Nanobody mutations at the interface with an IDEAL domain protein

Our target was an IDEAL domain-containing protein from Bacillaceae, or possibly one domain of it: MNKHFSFQPEQSVSTFKSFEMTREEKVAQIIVDSSVFQFHKNRLMNEIDRALGDGNRKKFQTLSSEYNNLLEQFAHIN

Our binder was a nanobody, starting from this sequence: QVQLVESGGGLVQAGGSLRLSCAASGSISSPLAMGWYRQAPGKQRELVAAISSRGSALYADSVKGRFTISRGNAKNTVYLQMNSLSVEDTAVYYCAALLDYPNIAEVGGLPGDYWGQGTQVTVSS

The site was largely helical, offering hydrophobic target residues such as Leu52, Phe60 and Leu71 among the charged Lys41, Asp49 and Arg57. Numbering runs sequentially along each chain, with no antibody scheme. Every structure and binding effect here was computed, and none was measured. Each mutant was built on the best design so far, the incumbent, and compared with it.

Under S30G/S52G, predicted affinity moved upward. Binder position 30, in CDR1, had no stable contact before or after. In CDR2, Ser52 had hydrogen-bonded to target Asp49, whereas glycine only grazed target Leu52. The binder shifted, and its Tyr101 and Pro102 gained backbone hydrogen bonds to target Lys41 and Gln38. That resettling may explain the gain, though neither mutation can be credited alone. Both were carried forward.

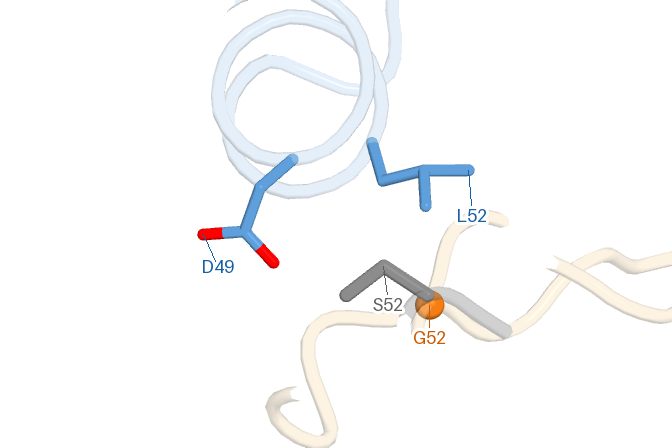
S52G beside target Asp49 and Leu52, with the old side chain gray, the new one orange and target residues blue. Throughout, dashed lines are the polar contacts of just the one model drawn; the text goes by what most predictions agree on, which may be fewer bonds.

With L58D/D113I in place, modelled binding was weaker than for the incumbent. Binder Leu58, in CDR2, had rested against target Leu52, Gly55 and Arg57; aspartate kept Leu52 and formed a salt bridge with Arg57. In CDR3, isoleucine lost the hydrogen bonding between Asp113 and target Asn68. Apparently the new charge pair could not repay the losses.

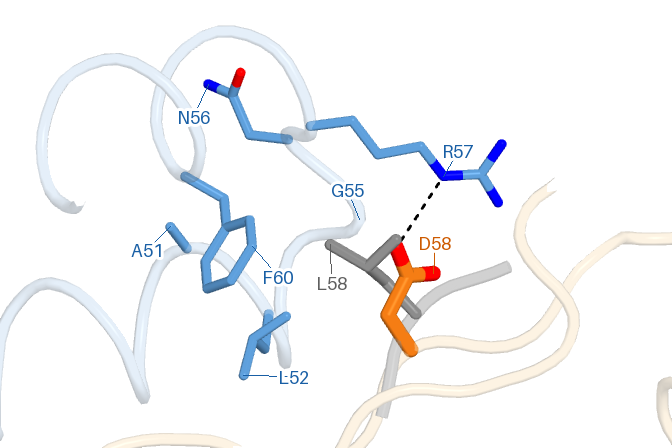
L58D among target Leu52, Gly55, Arg57 and Phe60.

Predicted affinity following P102E/P111H decreased. In CDR3, Pro102 had made a backbone hydrogen bond to target Gln38, and Pro111 had brushed target Asn68 and Leu71. Neither replacement held a contact, and the binder sat differently. Proline restricts the backbone, so the loop may have lost a useful shape.

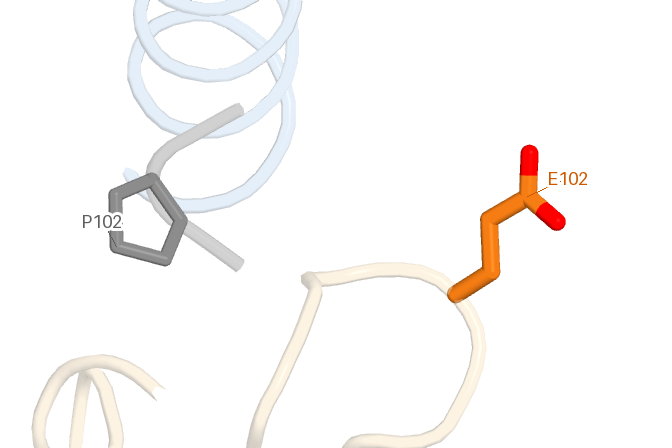
P102E, with the old binder laid onto the new pose and no target residue near enough to draw.

Under I104K, computed affinity rose. Ile104, in CDR3, had lain against target Asp33, Ser34, Phe37 and Phe74, while lysine found no lasting partner. The pose shifted: binder Leu32 and Leu98 regained target Lys41 and Tyr67, although binder Asp100 lost its salt bridge to Lys41. Giving up a hydrophobic contact perhaps let the rest settle better. This mutant became the incumbent.

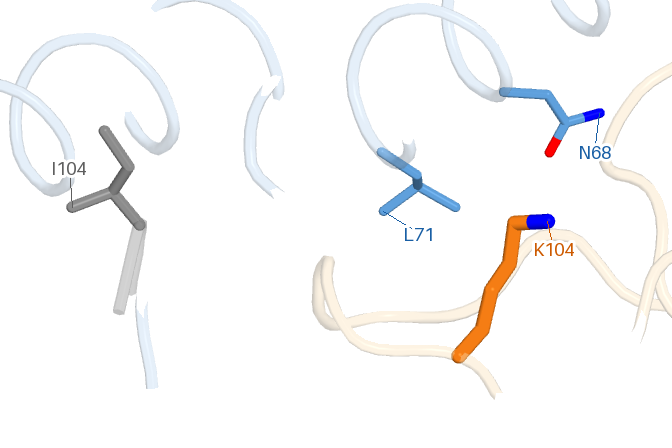
I104K near target Asn68 and Leu71, with the old binder laid onto the new pose.

With A33V/L110R in place, binding was predicted to be far weaker. Ala33, in CDR1, had only skimmed target Ile48 and Phe60. Valine pressed against Phe60, but binder Leu32 lost target Lys41, and binder Ser53 lost target Met45 and Asp49. Position 110, in CDR3, had no stable contact as either leucine or arginine.

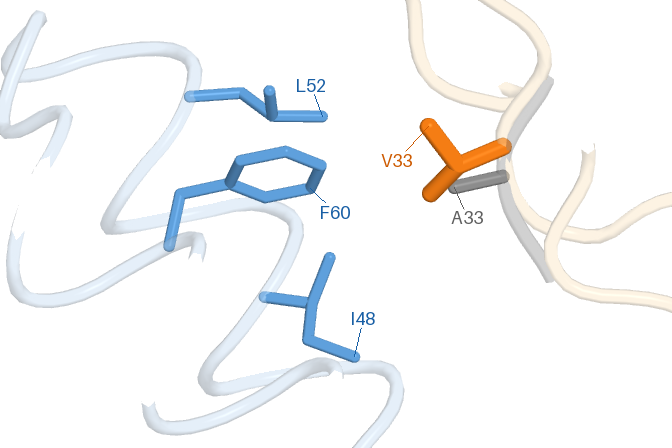
A33V facing target Ile48, Leu52 and Phe60.

Expected affinity following L99F decreased. This CDR3 residue hydrogen-bonded to target Tyr67 through its backbone, and phenylalanine preserved that. Its neighbor Asp100, however, lost a backbone hydrogen bond to target Lys41, suggesting that the bulkier ring disturbed the loop.

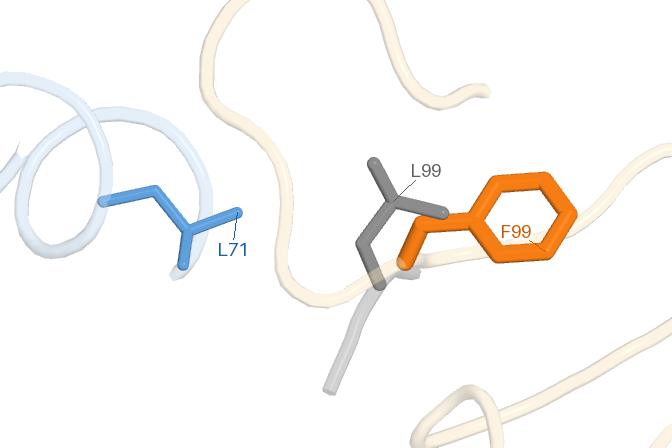
L99F beside target Leu71.

Under P102D/A105G, predicted affinity fell steeply. Binder Pro102 had by now nestled among target Phe37, Leu71, Phe74 and Ala75, while Ala105, further along CDR3, had no regular partner. The mutant could not be placed reliably, so its contacts are unknown. A carboxylate would suit that hydrophobic patch poorly, and both mutations could have loosened the loop.

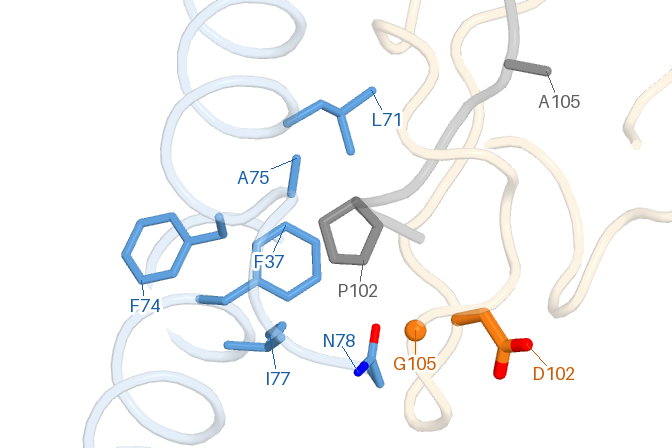
P102D/A105G laid onto the earlier pose, near target Phe37, Leu71, Phe74 and Ala75.

With A33V alone, modelled binding was weaker than for the incumbent. Valine again turned a glancing contact with target Phe60 into packing, and binder Leu32 and Ser53 suffered the same losses as before. The branched side chain probably held its neighbors off the target. Since A33V/L110R had fared worse still, the arginine likely carried its own cost.

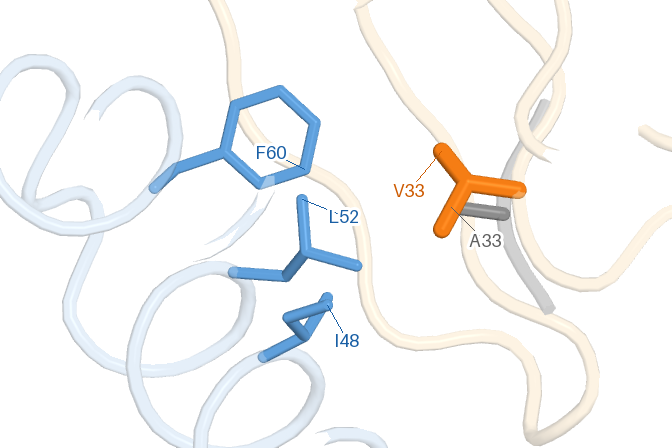
A33V as a single mutation, with target Ile48, Leu52 and Phe60.

Computed affinity following A57K decreased sharply. Ala57, in CDR2, had just reached target Leu52, and lysine only grazed Leu52 and Gly53. Elsewhere, binder Leu58 lost target Asn56, binder Pro102 lost target Phe37, and binder Asp100 traded its backbone hydrogen bond to target Lys41 for a salt bridge. The local contacts do not explain so large a drop.

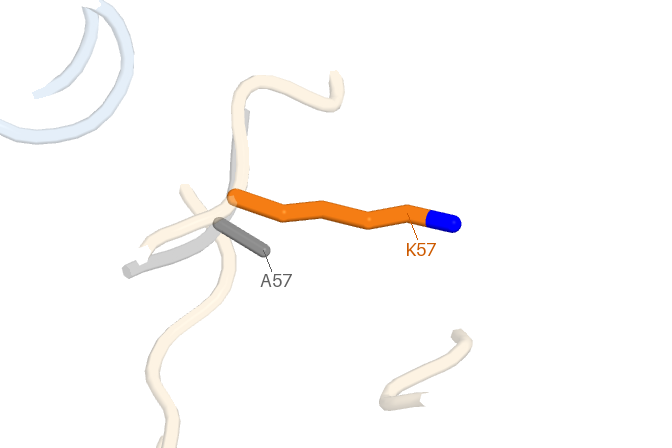
A57K, with no target residue close enough to draw.

Under S56N/P111T, predicted affinity hardly moved. In CDR2, asparagine kept Ser56's hydrogen bond to the backbone of target Asp49 but lost the bond to its side chain. In CDR3, where proline had merely brushed target Asn68, threonine hydrogen-bonded to it and met target Gln61, Ser64 and Ser65. Gains and losses may have cancelled, and the incumbent stayed.

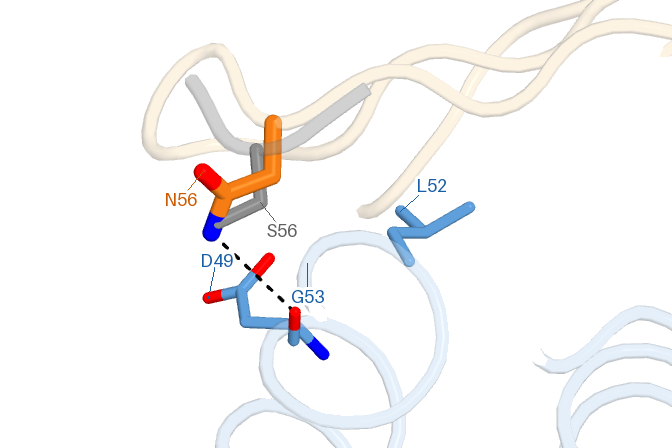
S56N beside target Asp49, Leu52 and Gly53.

With G52S/P111G in place, binding was predicted to be stronger. Restoring binder Ser52 turned a faint contact with target Asp49 into a hydrogen bond, a natural pairing of hydroxyl and carboxylate. Binder Gly111 gave up proline's light touch on target Asn68, while binder Asn103 gained a backbone-to-backbone hydrogen bond with target Leu71, and binder Ala105 reached target Glu72. Glycine may have let CDR3 settle, but the two effects cannot be separated. Both mutations were carried forward.

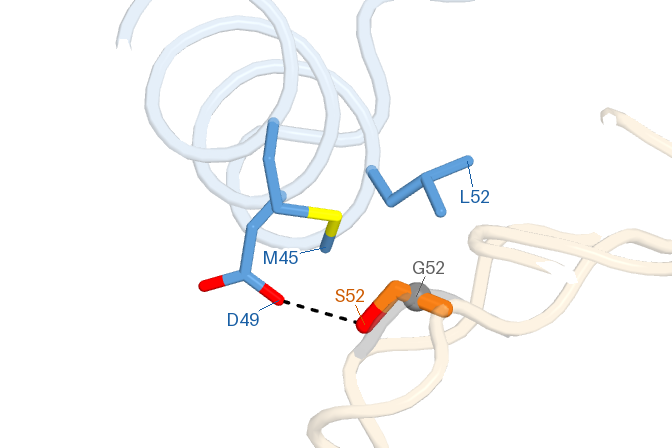
G52S with target Met45, Asp49 and Leu52.

Modelled affinity following L58G/P102D decreased greatly. Binder Leu58 had covered target Leu52 and the stretch from Gly55 to Arg57, while binder Pro102 had sat against target Phe37, Leu71, Phe74 and Ile77. No dependable pose emerged, plausibly because hydrophobic packing was stripped from both ends of the interface.

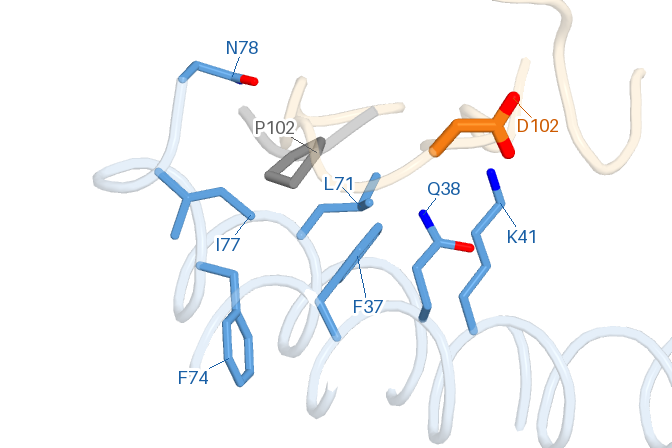
P102D laid onto the earlier pose, among target Phe37, Leu71, Phe74 and Ile77.

Under R54K/L58A, expected affinity stayed about level. In CDR2, lysine kept Arg54's hydrogen bond to target Asn46 and its contact with Asp49, though not Met45. Alanine held target Leu52 and Gly55 but fell short of Asn56 and Arg57. Binder Ala33, Leu47 and Ala50 gained packing, which perhaps compensated. Neither mutation was kept.

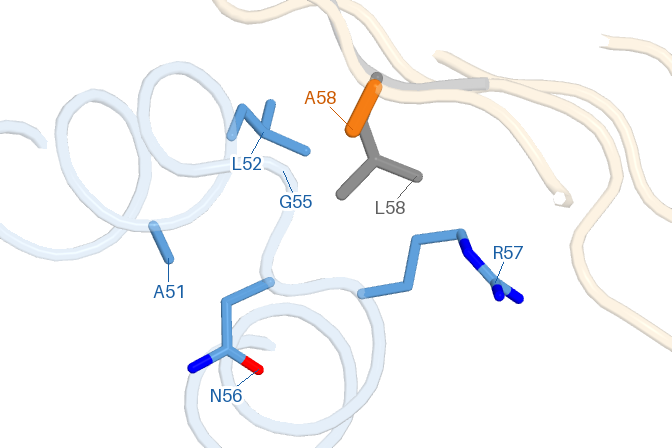
L58A near target Leu52, Gly55, Asn56 and Arg57.

With S52T/R54F in place, predicted binding was much weaker. Binder Ser52 and Arg54 had hydrogen-bonded to target Asp49 and Asn46, respectively, and the mutant gave no trustworthy pose. A phenyl ring cannot replace arginine as a hydrogen-bond donor, and threonine's extra methyl may have crowded the target helix; either could be responsible.

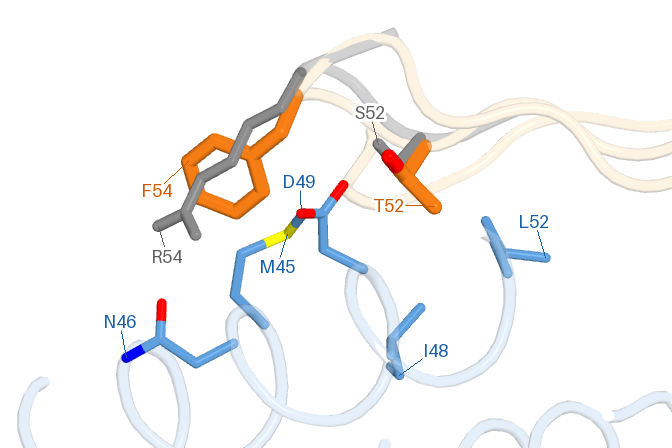
S52T/R54F laid onto the earlier pose, near target Met45, Asn46 and Asp49.

Computed affinity following D100R decreased steeply. This CDR3 position kept its backbone hydrogen bond to target Lys41, but now set a positive charge near that lysine. Despite some new contacts elsewhere, binder Leu32, Arg54 and Pro102 lost their packing against target Lys41, Met45 and Phe37, respectively. Charge repulsion is a reasonable reading.

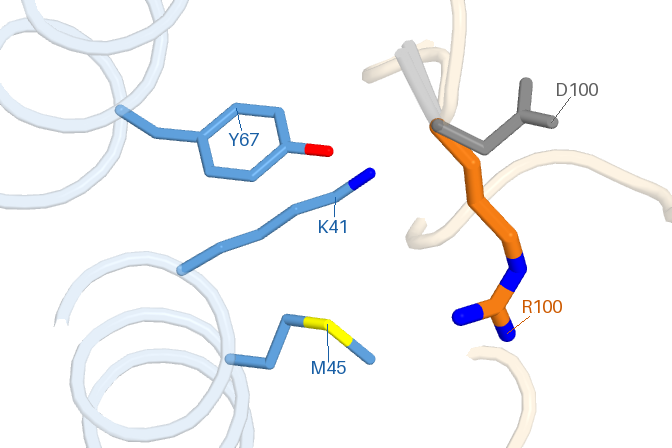
D100R beside target Lys41, Met45 and Tyr67.

Under L58D/L110R, predicted affinity moved downward. Binder Asp58 kept target Leu52 and Gly55 but lost Asn56 and Arg57, forming no salt bridge this time. Binder Leu110 had come to rest on target Phe60, whereas arginine only skimmed target Asn68. Both mutations replaced nonpolar packing with charge, which may account for the decline.

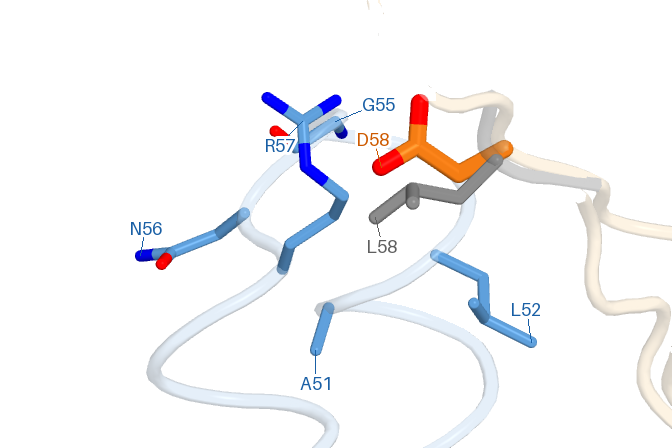
L58D with target Leu52, Gly55, Asn56 and Arg57.

With A50Y/Y101M in place, modelled binding was far weaker. Ala50, in CDR2, had sat against target Phe60, while Tyr101, in CDR3, had lightly touched target Leu71 and Asn78. The mutant's placement was too uncertain to read. Tyrosine may not fit where alanine did, although the methionine cannot be cleared of blame.

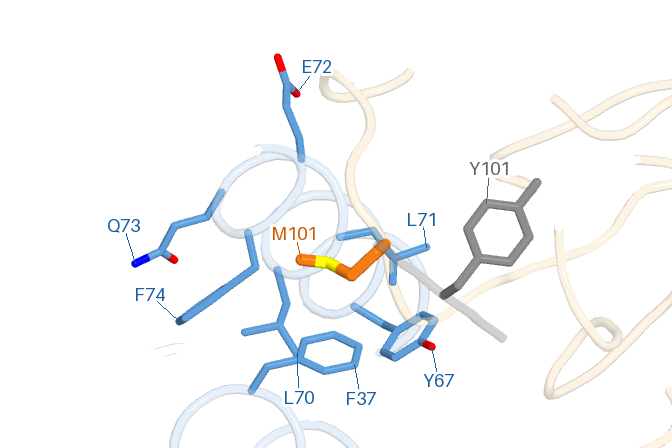
Y101M laid onto the earlier pose, near target Phe37, Tyr67, Leu71 and Phe74.

Predicted affinity following G109Q was roughly maintained. Glutamine at this CDR3 position leaned on target Asn68, which glycine had scarcely reached, but binder Asn103 and Ala105 let go of target Leu71 and Glu72. It looked like an even trade, and the incumbent remained.

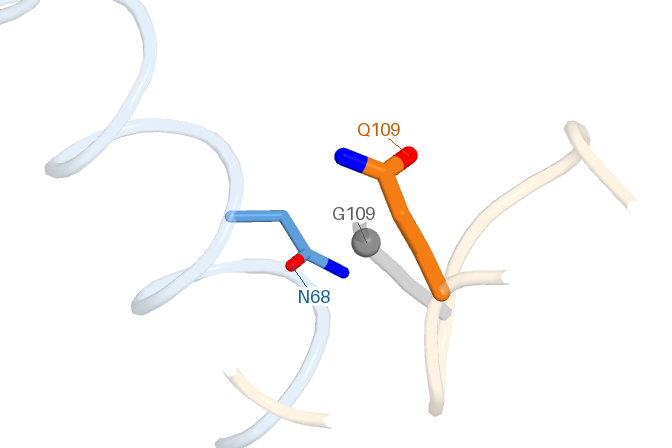
G109Q beside target Asn68.

Under L58R/N103K, computed affinity dropped sharply. Binder Leu58 had lain against target Leu52 and Arg57 and their neighbors, and binder Asn103 had shared a backbone hydrogen bond with target Leu71. No reliable pose was found. Arginine may have been repelled by target Arg57, but the lysine's share is unknown.

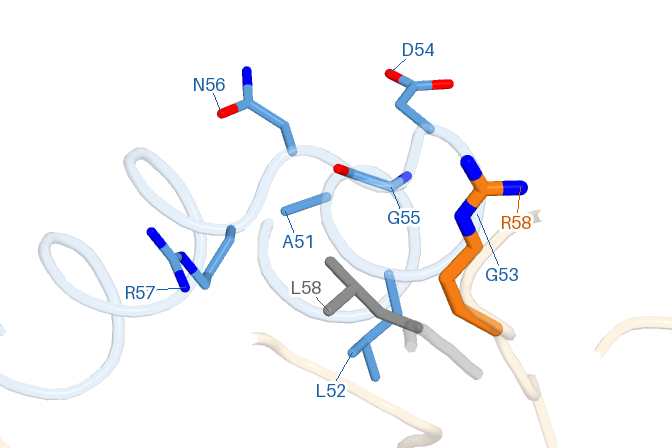
L58R near target Leu52, Gly55, Asn56 and Arg57.

The best design overall was the incumbent established by G52S/P111G. With Ser52 restored, it differed from the start by S30G/I104K/P111G. It was predicted to bind far better than the start, with moderate confidence in the modelled interface.

Its sequence was: QVQLVESGGGLVQAGGSLRLSCAASGSISGPLAMGWYRQAPGKQRELVAAISSRGSALYADSVKGRFTISRGNAKNTVYLQMNSLSVEDTAVYYCAALLDYPNKAEVGGLGGDYWGQGTQVTVSS

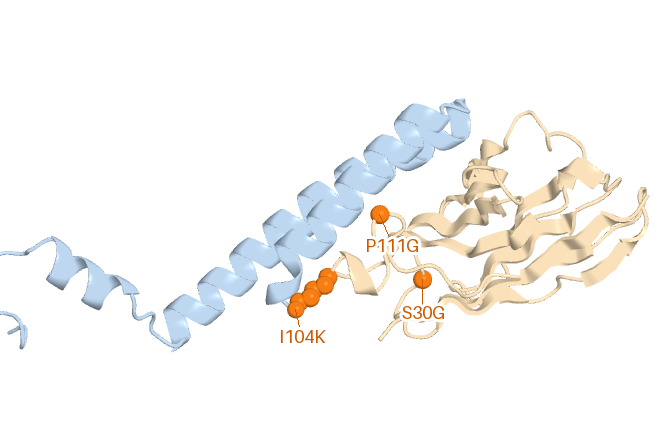
The final complex, with the target pale blue, the binder pale orange and the side chains changed by S30G/I104K/P111G as orange spheres.

So what did this target want from a binder? The predictions favored proline at binder position 102, against the hydrophobic patch of target Phe37, Leu71, Phe74 and Ile77; every mutant replacing it lost ground, though each carried a second mutation. Around target Asn46 and Asp49, they favored hydrogen-bond donors: serine at binder positions 52 and 56, and arginine or lysine at 54, although Gly52 and Asn56 were workable in paired mutants. Binder Leu32, Leu47, Ala50, Leu98 and Leu110 supplied nonpolar packing around target Phe60 and Tyr67, and binder position 58 did best as leucine or alanine. Lysine at 104 and, in paired mutants, glycine at 30 and 111 were favored without stable contacts of their own, perhaps through loop shape or pose.

The predictions argued against valine at binder position 33, lysine at 57, phenylalanine at 99 and arginine at 100, beside target Lys41. Less directly, they disfavored charge or glycine at binder position 58, acidic residues at 102 and arginine at 110. A new contact often came with losses elsewhere, so the designs they favored were those in which the interface fitted together as a whole.